The target is a DUF374 domain-containing protein from Eubacteriales, possibly a single domain of it. Its site is a patch of helices and loops with both hydrophobic and charged side chains, and the binder is a nanobody, numbered sequentially along its chain. All structures and effects on binding described here are computed, not measured.

Target sequence: MENMAKACLCRLYYGYLRLLEKTVRLEVEMPDIWTKDMPDRGAVIGFWHEDSFLMNLLLRRLSEGRDIAVIVTSDGRGDYIENMIKRCNGKAIRVPDGCRSRDFLRNLIEEAGCPGKTLAAAMDGPLGPRRVPKTLGFYLAEKGKKNFIEVQAGYSRAVCLNWRWDHYRIPLPFTSIKISLKDCGITGDRNAVLPG

Starting nanobody: EVQLVESGGGLVQPGGSLRLSCAASGRTSSIQLVGWFRQAPGQEREFVALIFAIGGLTDYSDSAKGRFTISRDNAKNTVYLQMNSLKPEDTGVYFCAAVTTGYLKYDYWGQGTQVTVSS

Backbone model:
Amino acid sequence: MENMAKACLCRLYYGYLRLLEKTVRLEVEMPDIWTKDMPDRGAVIGFWHEDSFLMNLLLRRLSEGRDIAVIVTSDGRGDYIENMIKRCNGKAIRVPDGCRSRDFLRNLIEEAGCPGKTLAAAMDGPLGPRRVPKTLGFYLAEKGKKNFIEVQAGYSRAVCLNWRWDHYRIPLPFTSIKISLKDCGITGDRNAVLPG
Amino acid sequence: EVQLVESGGGLVQPGGSLRLSCAASGRTSSIQLVGWFRQAPGQEREFVALIFAIGGLTDYSDSAKGRFTISRDNAKNTVYLQMNSLKPEDTGVYFCAAVTTGYLKYDYWGQGTQVTVSS
């Protein structure tokens, strides 16, 4: 029963994504660094969990000619999310159970250091609190010497699930969506770790 | 507000060991990572080691790898830096610092504890 309900919800979610792909007007405002340098350098992209639905649409646009991987949990939610990421021409990097492996952080740092590799993660994590950023994404950007790009989204019409911790936003068909990729920069690698 | 208090510093001979403690109080649930830094007289403060609050992921400077181990006791809200095989160049004031906002800015700092390695 529970697995059948999950499969049904997954198919409904994909169906709605396909409807949005055909009906939504998606405007993406990209910084100069993204268009001129990012294919060769890559970036770390942070998005708010409330915009996770939108990221499936955005990821398809951003993945053209780029190597983009999304950091996801290794539990059953991660399996669902990974399948959705793959449908959007993305790749998933699974976080080990409990995030206890020293090798996992070292591997992430190595991935962040690869030229042309872009990593994406929800800034406020899988559990929030909403709009409170987690430091892992910024740390990976610093160690990989990559710009941190924040995704900011505006929807002309959306359903906001305000009973959820993340105030999850689901665009309506035929809506206009404006996405700004804000370059949060890289300012001196060592200064990002030190005070001031 | 978060308060950090270092302890465990002292005088030790080369090759010796010390264990530093960083006790956190206040809004400790907001801490996302804790780092250790050190500063020798006339030098810039330098990174030594860090530990993430979730998952216990760690990272070390090149000078600390293999000799220092950072660890955490969540029940006591305390982060430890075990320093082995100490060298005179490890001498300095050791500070712990916390990131709470996520933007990889250490926004809370301890007062520091002196470590002196001398023959």
């Amino acid at each position: 029963m529970e697995n059948m309900a999950k499969a049904c919800l997954c198919r409904l979610y994909y169906g709605y994504l396909r409807l949005l792909e055909k009906t939504v007007r998606l405007e993406v405002e990209m910084p100069d660094i993204w268009t001129k340098d990012m294919p060769d350098r890559g970036a770390v992209i942070g998005f708010w969990h409330e915009d996770s639905f939108l990221m499936n649409l955005l990821l398809r646009r951003l993945s053209e000619g780029r190597d983009i991987a999304v950091i996801v949990t290794s539990d059953g939610r991660g399996d669902y999310i990974e399948n959705m990421i793959k449908r959007c021409n993305g790749k998933a990097i699974r976080v080990p159970d409990g995030c206890r492996s020293r090798d996992f952080l070292r591997n992430l740092i190595e991935e962040a250091g690869c030229p042309g590799k872009t990593l994406a993660a929800a800034m406020d994590g899988p559990l929030g609190p909403r709009r409170v950023p987690k430091t892992l994404g910024f740390y990976l950007a610093e160690k990989g010497k990559k710009n941190f790009i924040e995704v900011q989204a505006g929807y002309s019409r959306a359903v906001c699930l305000n009973w959820r911790w993340d105030h999850y936003r689901i665009p309506l068909p035929f809506t206009s969506i404006k996405i700004s990729l804000k370059d949060c920069g890289i300012t001196g690698d060592r200064n990002a770790v030190l005070p001031g | 507000e978060v308060q950090l208090v270092e302890s465990g510093g002292g005088l030790v001979q080369p090759g010796g060991s010390l264990r530093l403690s960083c006790a956190a109080s206040g809004r400790t649930s907001s801490i996302q990572l804790v780092g250790w830094f050190r500063q020798a007289p006339g030098q810039e403060r330098e990174f030594v080691a860090l530990i993430f609050a979730i998952g216990g992921l760690t990272d070390y400077s090149d000078s600390a790898k293999g000799r220092f181990t950072i660890s955490r006791d969540n029940a006591k809200n305390t982060v430890y830096l075990q320093m082995n095989s100490l060298k005179p160049e490890d001498t300095g004031v050791y500070f712990c610092a916390a990131v709470t906002t996520g933007y990889l800015k250490y926004d809370y700092w301890g007062q520091g504890t002196q470590v002196t390695v001398s023959s």

Each step edits the parent, meaning the best nanobody so far.

What happens with Y103P, which replaces a CDR3 tyrosine resting on target Phe138? The edit is expected to enhance affinity, and this design becomes the parent. Proline keeps Phe138 and reaches target Leu194. The pose shifts: binder Asp59 trades its salt bridge with target Lys143 for one with Arg106, binder Tyr60 forms a backbone hydrogen bond to that arginine, and binder Leu57 gains target Phe104. Proline's rigidity may favor this placement.

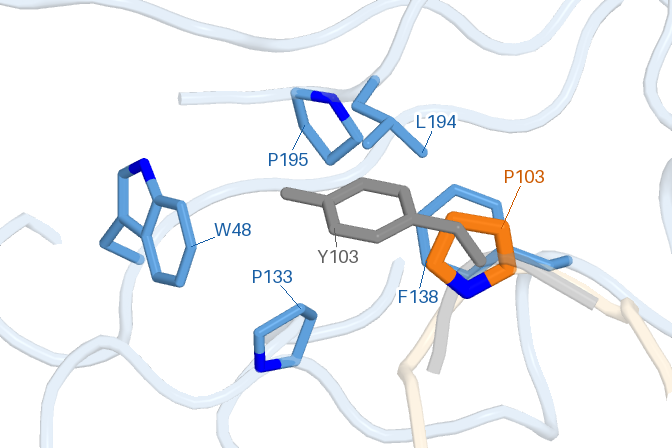
Y103P near target Phe138 and Leu194, with the old side chain gray, the new one orange and target residues blue. Only one of the repeated predictions is pictured each time, with dashes for its possible hydrogen bonds; the discussion ignores those that don't recur across predictions.

How do F52L, I54Q and G55A fare together in CDR2? Binder Phe52 touches target Leu105, Thr135, Leu136 and Tyr139, while Ile54 meets target Lys134 and Gly55 grazes target Gly98. The trio is expected to enhance affinity and is carried into the new parent. Binder Leu52 and Gln54 both settle on target Leu136, Ala55 brushes target Val95, and Leu57 gains Val95 too. The loop may fit this hydrophobic patch better, though no single edit can take the credit.

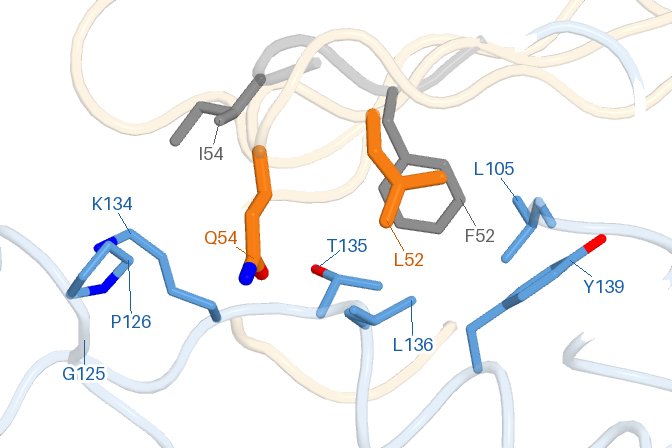
F52L and I54Q beside target Leu105, Lys134, Leu136 and Tyr139.

What follows from Q32Y, P103Y and L104V, where the old residues contact target Lys134, Phe138, and Tyr139 with Glu142, respectively? This step is expected to reduce affinity sharply. No reliable binding pose emerges, so contacts cannot explain the loss.

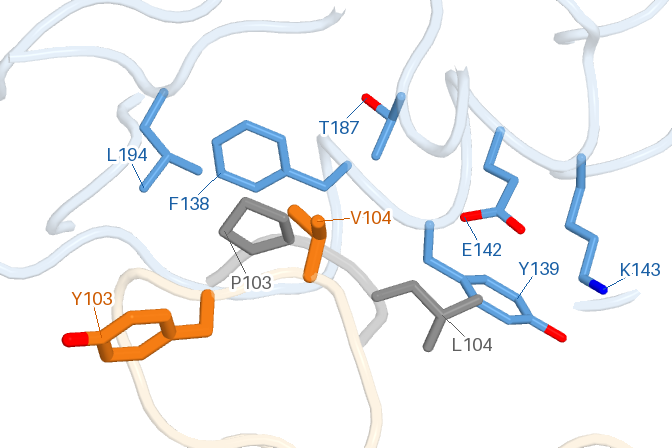
L104V and P103Y overlaid on the parent's pose, near target Phe138, Tyr139 and Glu142.

Suppose L52F, Q54I and P103Y restore three starting residues, replacing two on target Leu136 and one on Phe138? Affinity is expected to fall. Binder Phe52 regains its broad contacts, Ile54 meets target Pro126, and Tyr103 touches target Phe138 and Leu194. The contacts offer no clear cause, and touching more residues evidently need not mean a better fit.

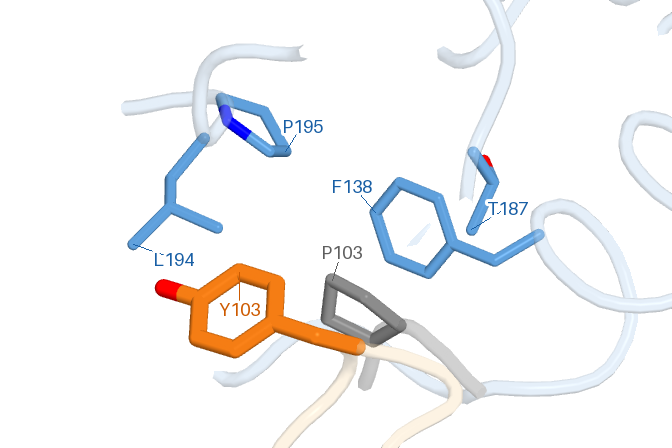
P103Y beside target Phe138 and Leu194.

What about T58I, G102T and P103D? Binder Thr58 skims target Ser101, Arg102 and Leu105, the Gly102 backbone hydrogen-bonds to target Thr135, and Pro103 lies on target Phe138. These edits are expected to reduce affinity. Binder Ile58 meets target Cys99 and Arg102, Thr102 meets target Pro133 and Phe138, and the Asp103 backbone bonds to target Asn191. The hydrogen bond to Thr135 disappears, as does the one from binder Asp59 to target Tyr139, perhaps outweighing the gains.

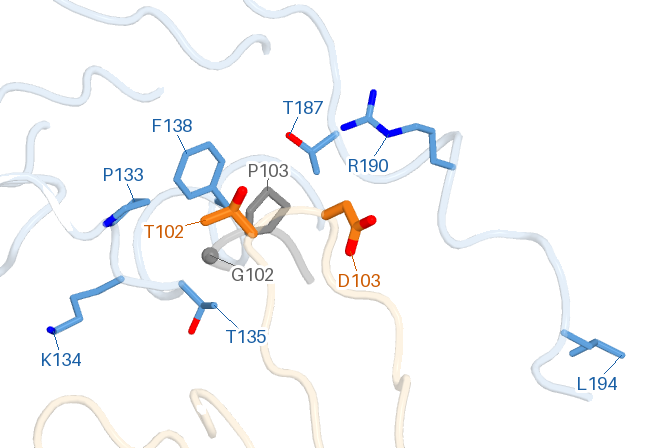
G102T and P103D near target Pro133, Thr135 and Phe138.

How does the parent respond to T58F, D59V and G102L? Binder Thr58 only skims the target and Gly102 bonds to target Thr135, while Asp59 engages target Leu105, Arg106 and Tyr139. A large drop in affinity is expected, and the complex cannot be placed with confidence. Valine can form neither the aspartate's salt bridge nor its hydrogen bond, which may contribute.

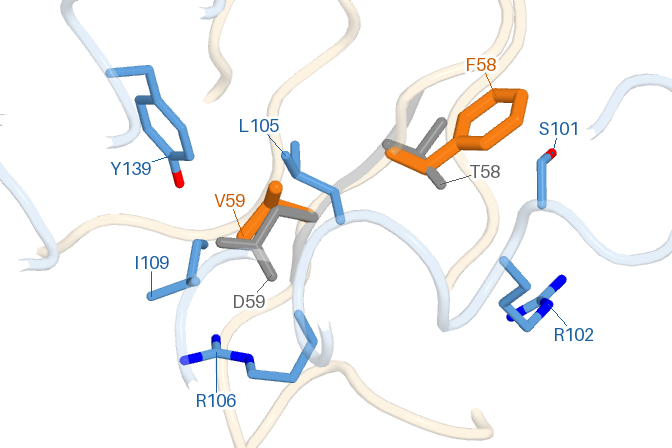
D59V and T58F overlaid on the parent's pose, near target Arg102, Arg106 and Tyr139.

What does L33F do to a CDR1 position that hardly reaches target Thr135? It is expected to reduce affinity greatly. The ring contacts target Thr135 and Tyr139, but binder Gln54 and Leu57 lose target Leu136, and Leu57 also loses Val95. Pressing closer here seems to unseat contacts elsewhere.

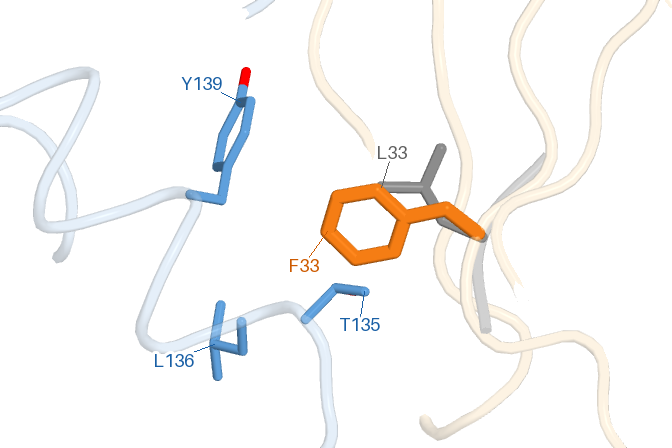
L33F beside target Thr135, Leu136 and Tyr139.

Now consider A55R, L57I and L104F: what is their joint effect? Binder Ala55 brushes target Val95, Leu57 nestles among target Val95, Phe104, Leu105 and Leu136, and Leu104 lies against target Tyr139 and Glu142. Predicted affinity falls steeply, with no dependable pose. Altered shapes at two packing positions could be responsible, as could the bulky arginine.

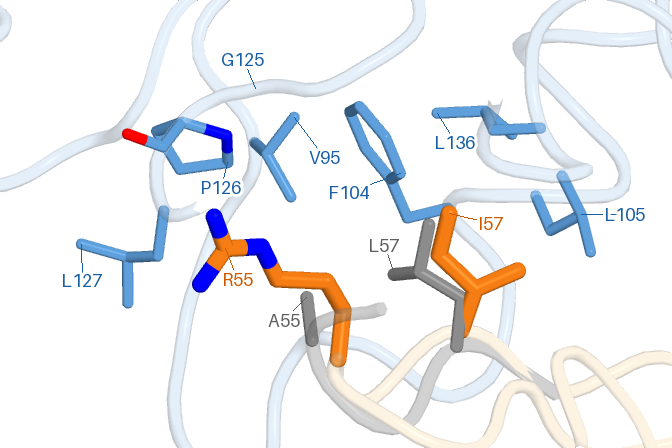
L57I and A55R overlaid on the parent's pose, near target Val95, Phe104 and Leu136.

Where do L50Q, G102L and L104V lead, given that both old leucines touch target Tyr139 and the glycine bonds to target Thr135? They are expected to reduce affinity severely, and the binding arrangement becomes uncertain. Making one of Tyr139's partners polar and shortening another may weaken the packing around its ring.

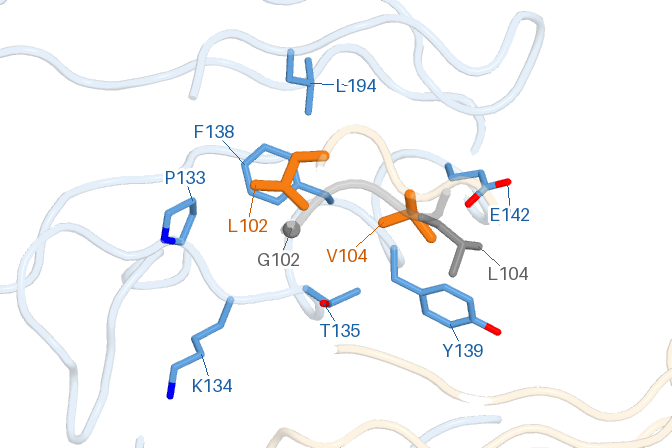
L104V and G102L near target Thr135, Tyr139 and Glu142.

What if Q54I, A55G and P103Y replace the residues at target Leu136, Val95 and Phe138, respectively? Much lower affinity is expected, and no convincing pose appears. Only F52L now separates this design from the start, so that edit alone appears insufficient to support the parent's fit.

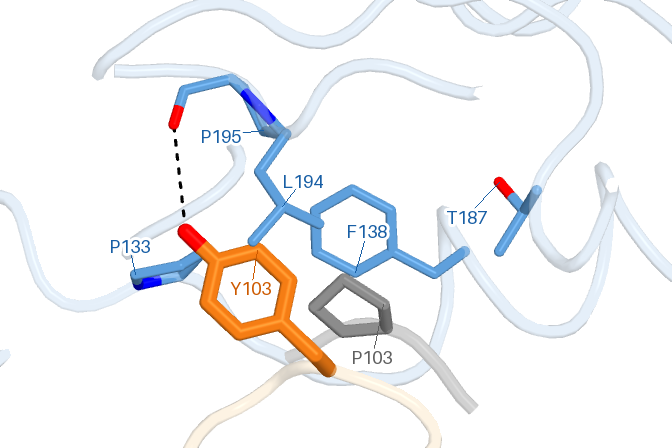
P103Y near target Pro133, Phe138 and Leu194.

How does L33I compare with the leucine that grazes target Thr135? It is expected to reduce affinity. Isoleucine sits more firmly on Thr135, but binder Gly102 loses its hydrogen bond there and Pro103 leaves target Phe138. As with phenylalanine, closer contact at position 33 seems to displace another loop.

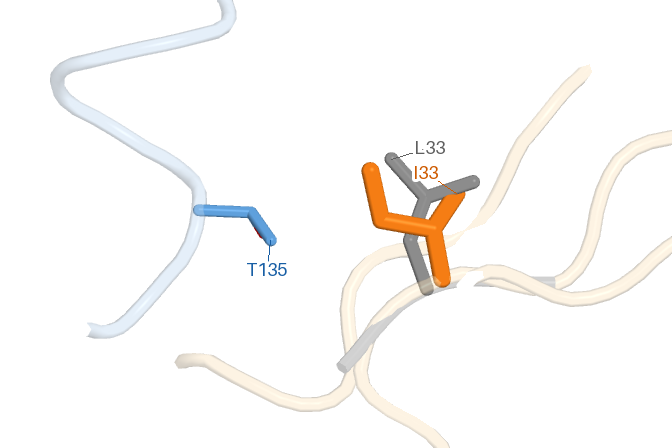
L33I beside target Thr135.

What comes of L57G, which removes the side chain lying among target Val95, Phe104, Leu105 and Leu136? This edit is expected to reduce affinity substantially. Glycine only skims Phe104 and Leu105. Binder Leu52 and Ala55 shift onto those residues, while Leu52 and Gln54 lose target Leu136. The leucine probably both fills the hydrophobic patch and holds its neighbors in place.

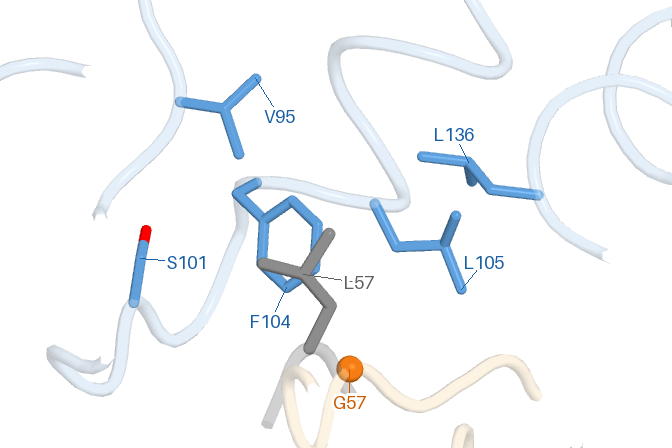
L57G among target Val95, Phe104, Leu105 and Leu136.

What do L57F, D59T and P103R bring, replacing that same leucine, the aspartate paired with target Arg106 and the proline on target Phe138? The expected result is far weaker affinity, without a trustworthy pose. Crowding of the patch and loss of the charge pair are plausible but unseparated causes.

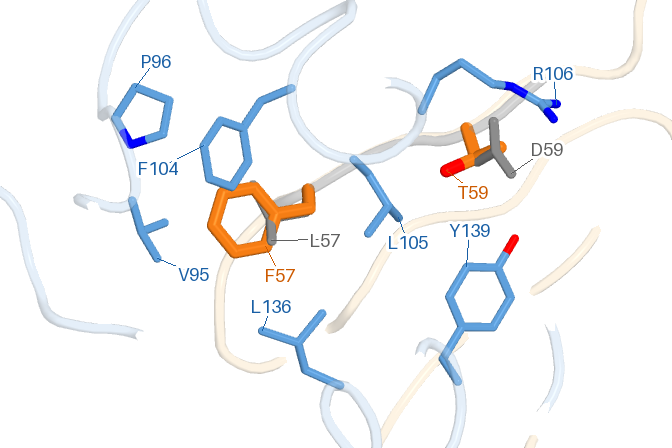
L57F and D59T overlaid on the parent's pose, near target Phe104, Leu105 and Arg106.

How do A55L, D59S and T101S play out? Binder Ala55 and Thr101 lightly touch target Val95 and Pro133, respectively, and Asp59 bonds to target Arg106 and Tyr139. Affinity is expected to drop sharply, and the pose is unresolved. Serine, like valine and threonine, lacks the negative charge, though the other edits may also matter.

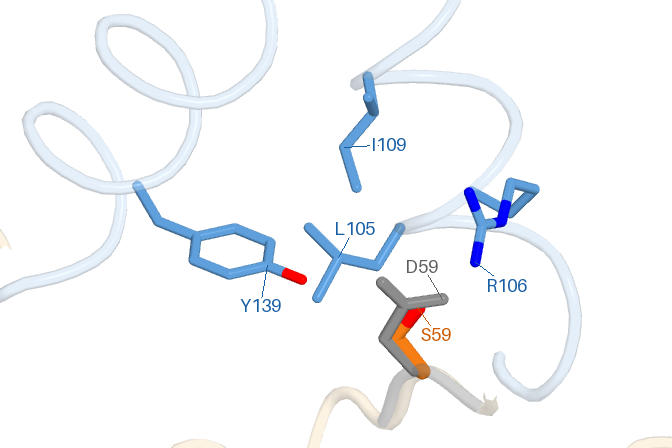
D59S overlaid on the parent's pose, near target Arg106 and Tyr139.

What is the effect of L50G, L57H and G102D, at positions facing target Tyr139, the Leu105 patch and Thr135? Together they are expected to reduce affinity greatly. No firm pose is found, possibly because two hydrophobic contacts are removed or made polar at once.

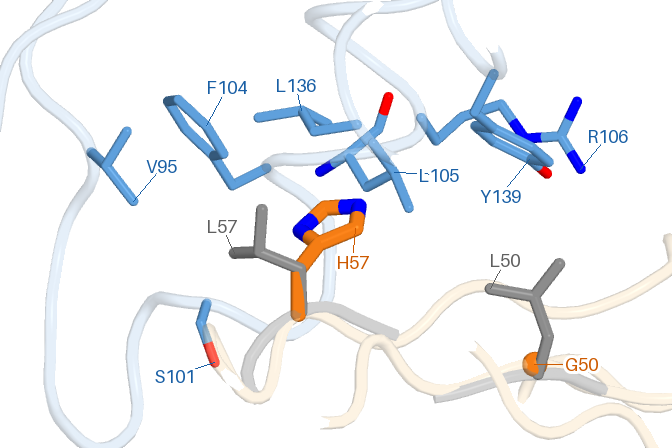
L57H and L50G overlaid on the parent's pose, near target Leu105, Leu136 and Tyr139.

And what of Q32F, L57M and P103W, replacing residues on target Lys134, the Leu105 patch and Phe138? A steep loss of affinity is expected. With no credible pose, the cause stays unclear, even though methionine keeps position 57 hydrophobic.

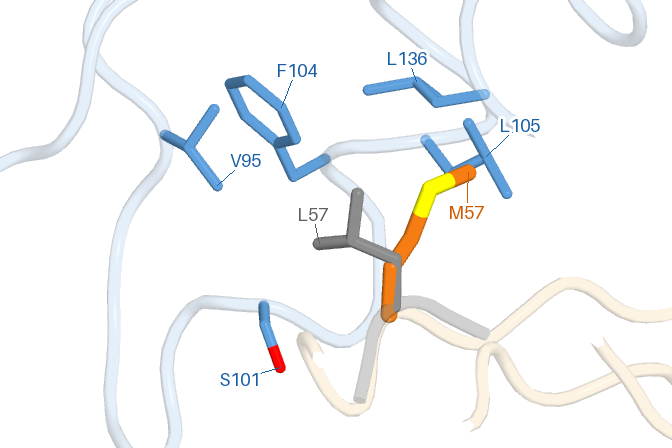
L57M overlaid on the parent's pose, among target Val95, Phe104, Leu105 and Leu136.

The best design carries F52L, I54Q, G55A and Y103P. Its predicted affinity is far better than the start's, and its modelled interface is moderately confident.

Final nanobody: EVQLVESGGGLVQPGGSLRLSCAASGRTSSIQLVGWFRQAPGQEREFVALILAQAGLTDYSDSAKGRFTISRDNAKNTVYLQMNSLKPEDTGVYFCAAVTTGPLKYDYWGQGTQVTVSS

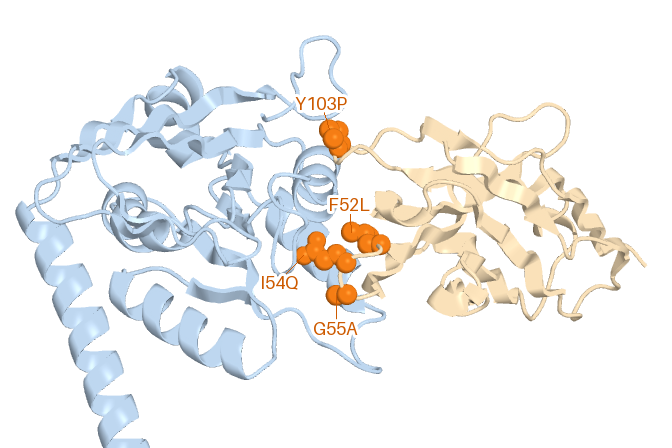
The whole final complex, with the target pale blue, the binder pale orange and side chains that differ from the start as orange spheres.

The predictions favor a binder with leucine at position 57 filling the target's Val95, Phe104, Leu105 and Leu136 patch, supported by Leu52, Gln54 and Ala55 as a group. In CDR3, they favor a compact proline at 103 against target Phe138. The best design also keeps Asp59 paired with target Arg106 and Tyr139, Leu50 and Leu104 on that tyrosine, and Gly102 bonded to target Thr135, although these four were only changed alongside other edits. Its framework adds polar contacts, from Tyr60, Lys65 and Thr69 to target Arg106, Asp103 and Arg102, respectively. The predictions argue against stripping the side chain from binder position 57, putting phenylalanine or isoleucine at 33, or gaining local contacts at the expense of those that seat CDR2 and CDR3.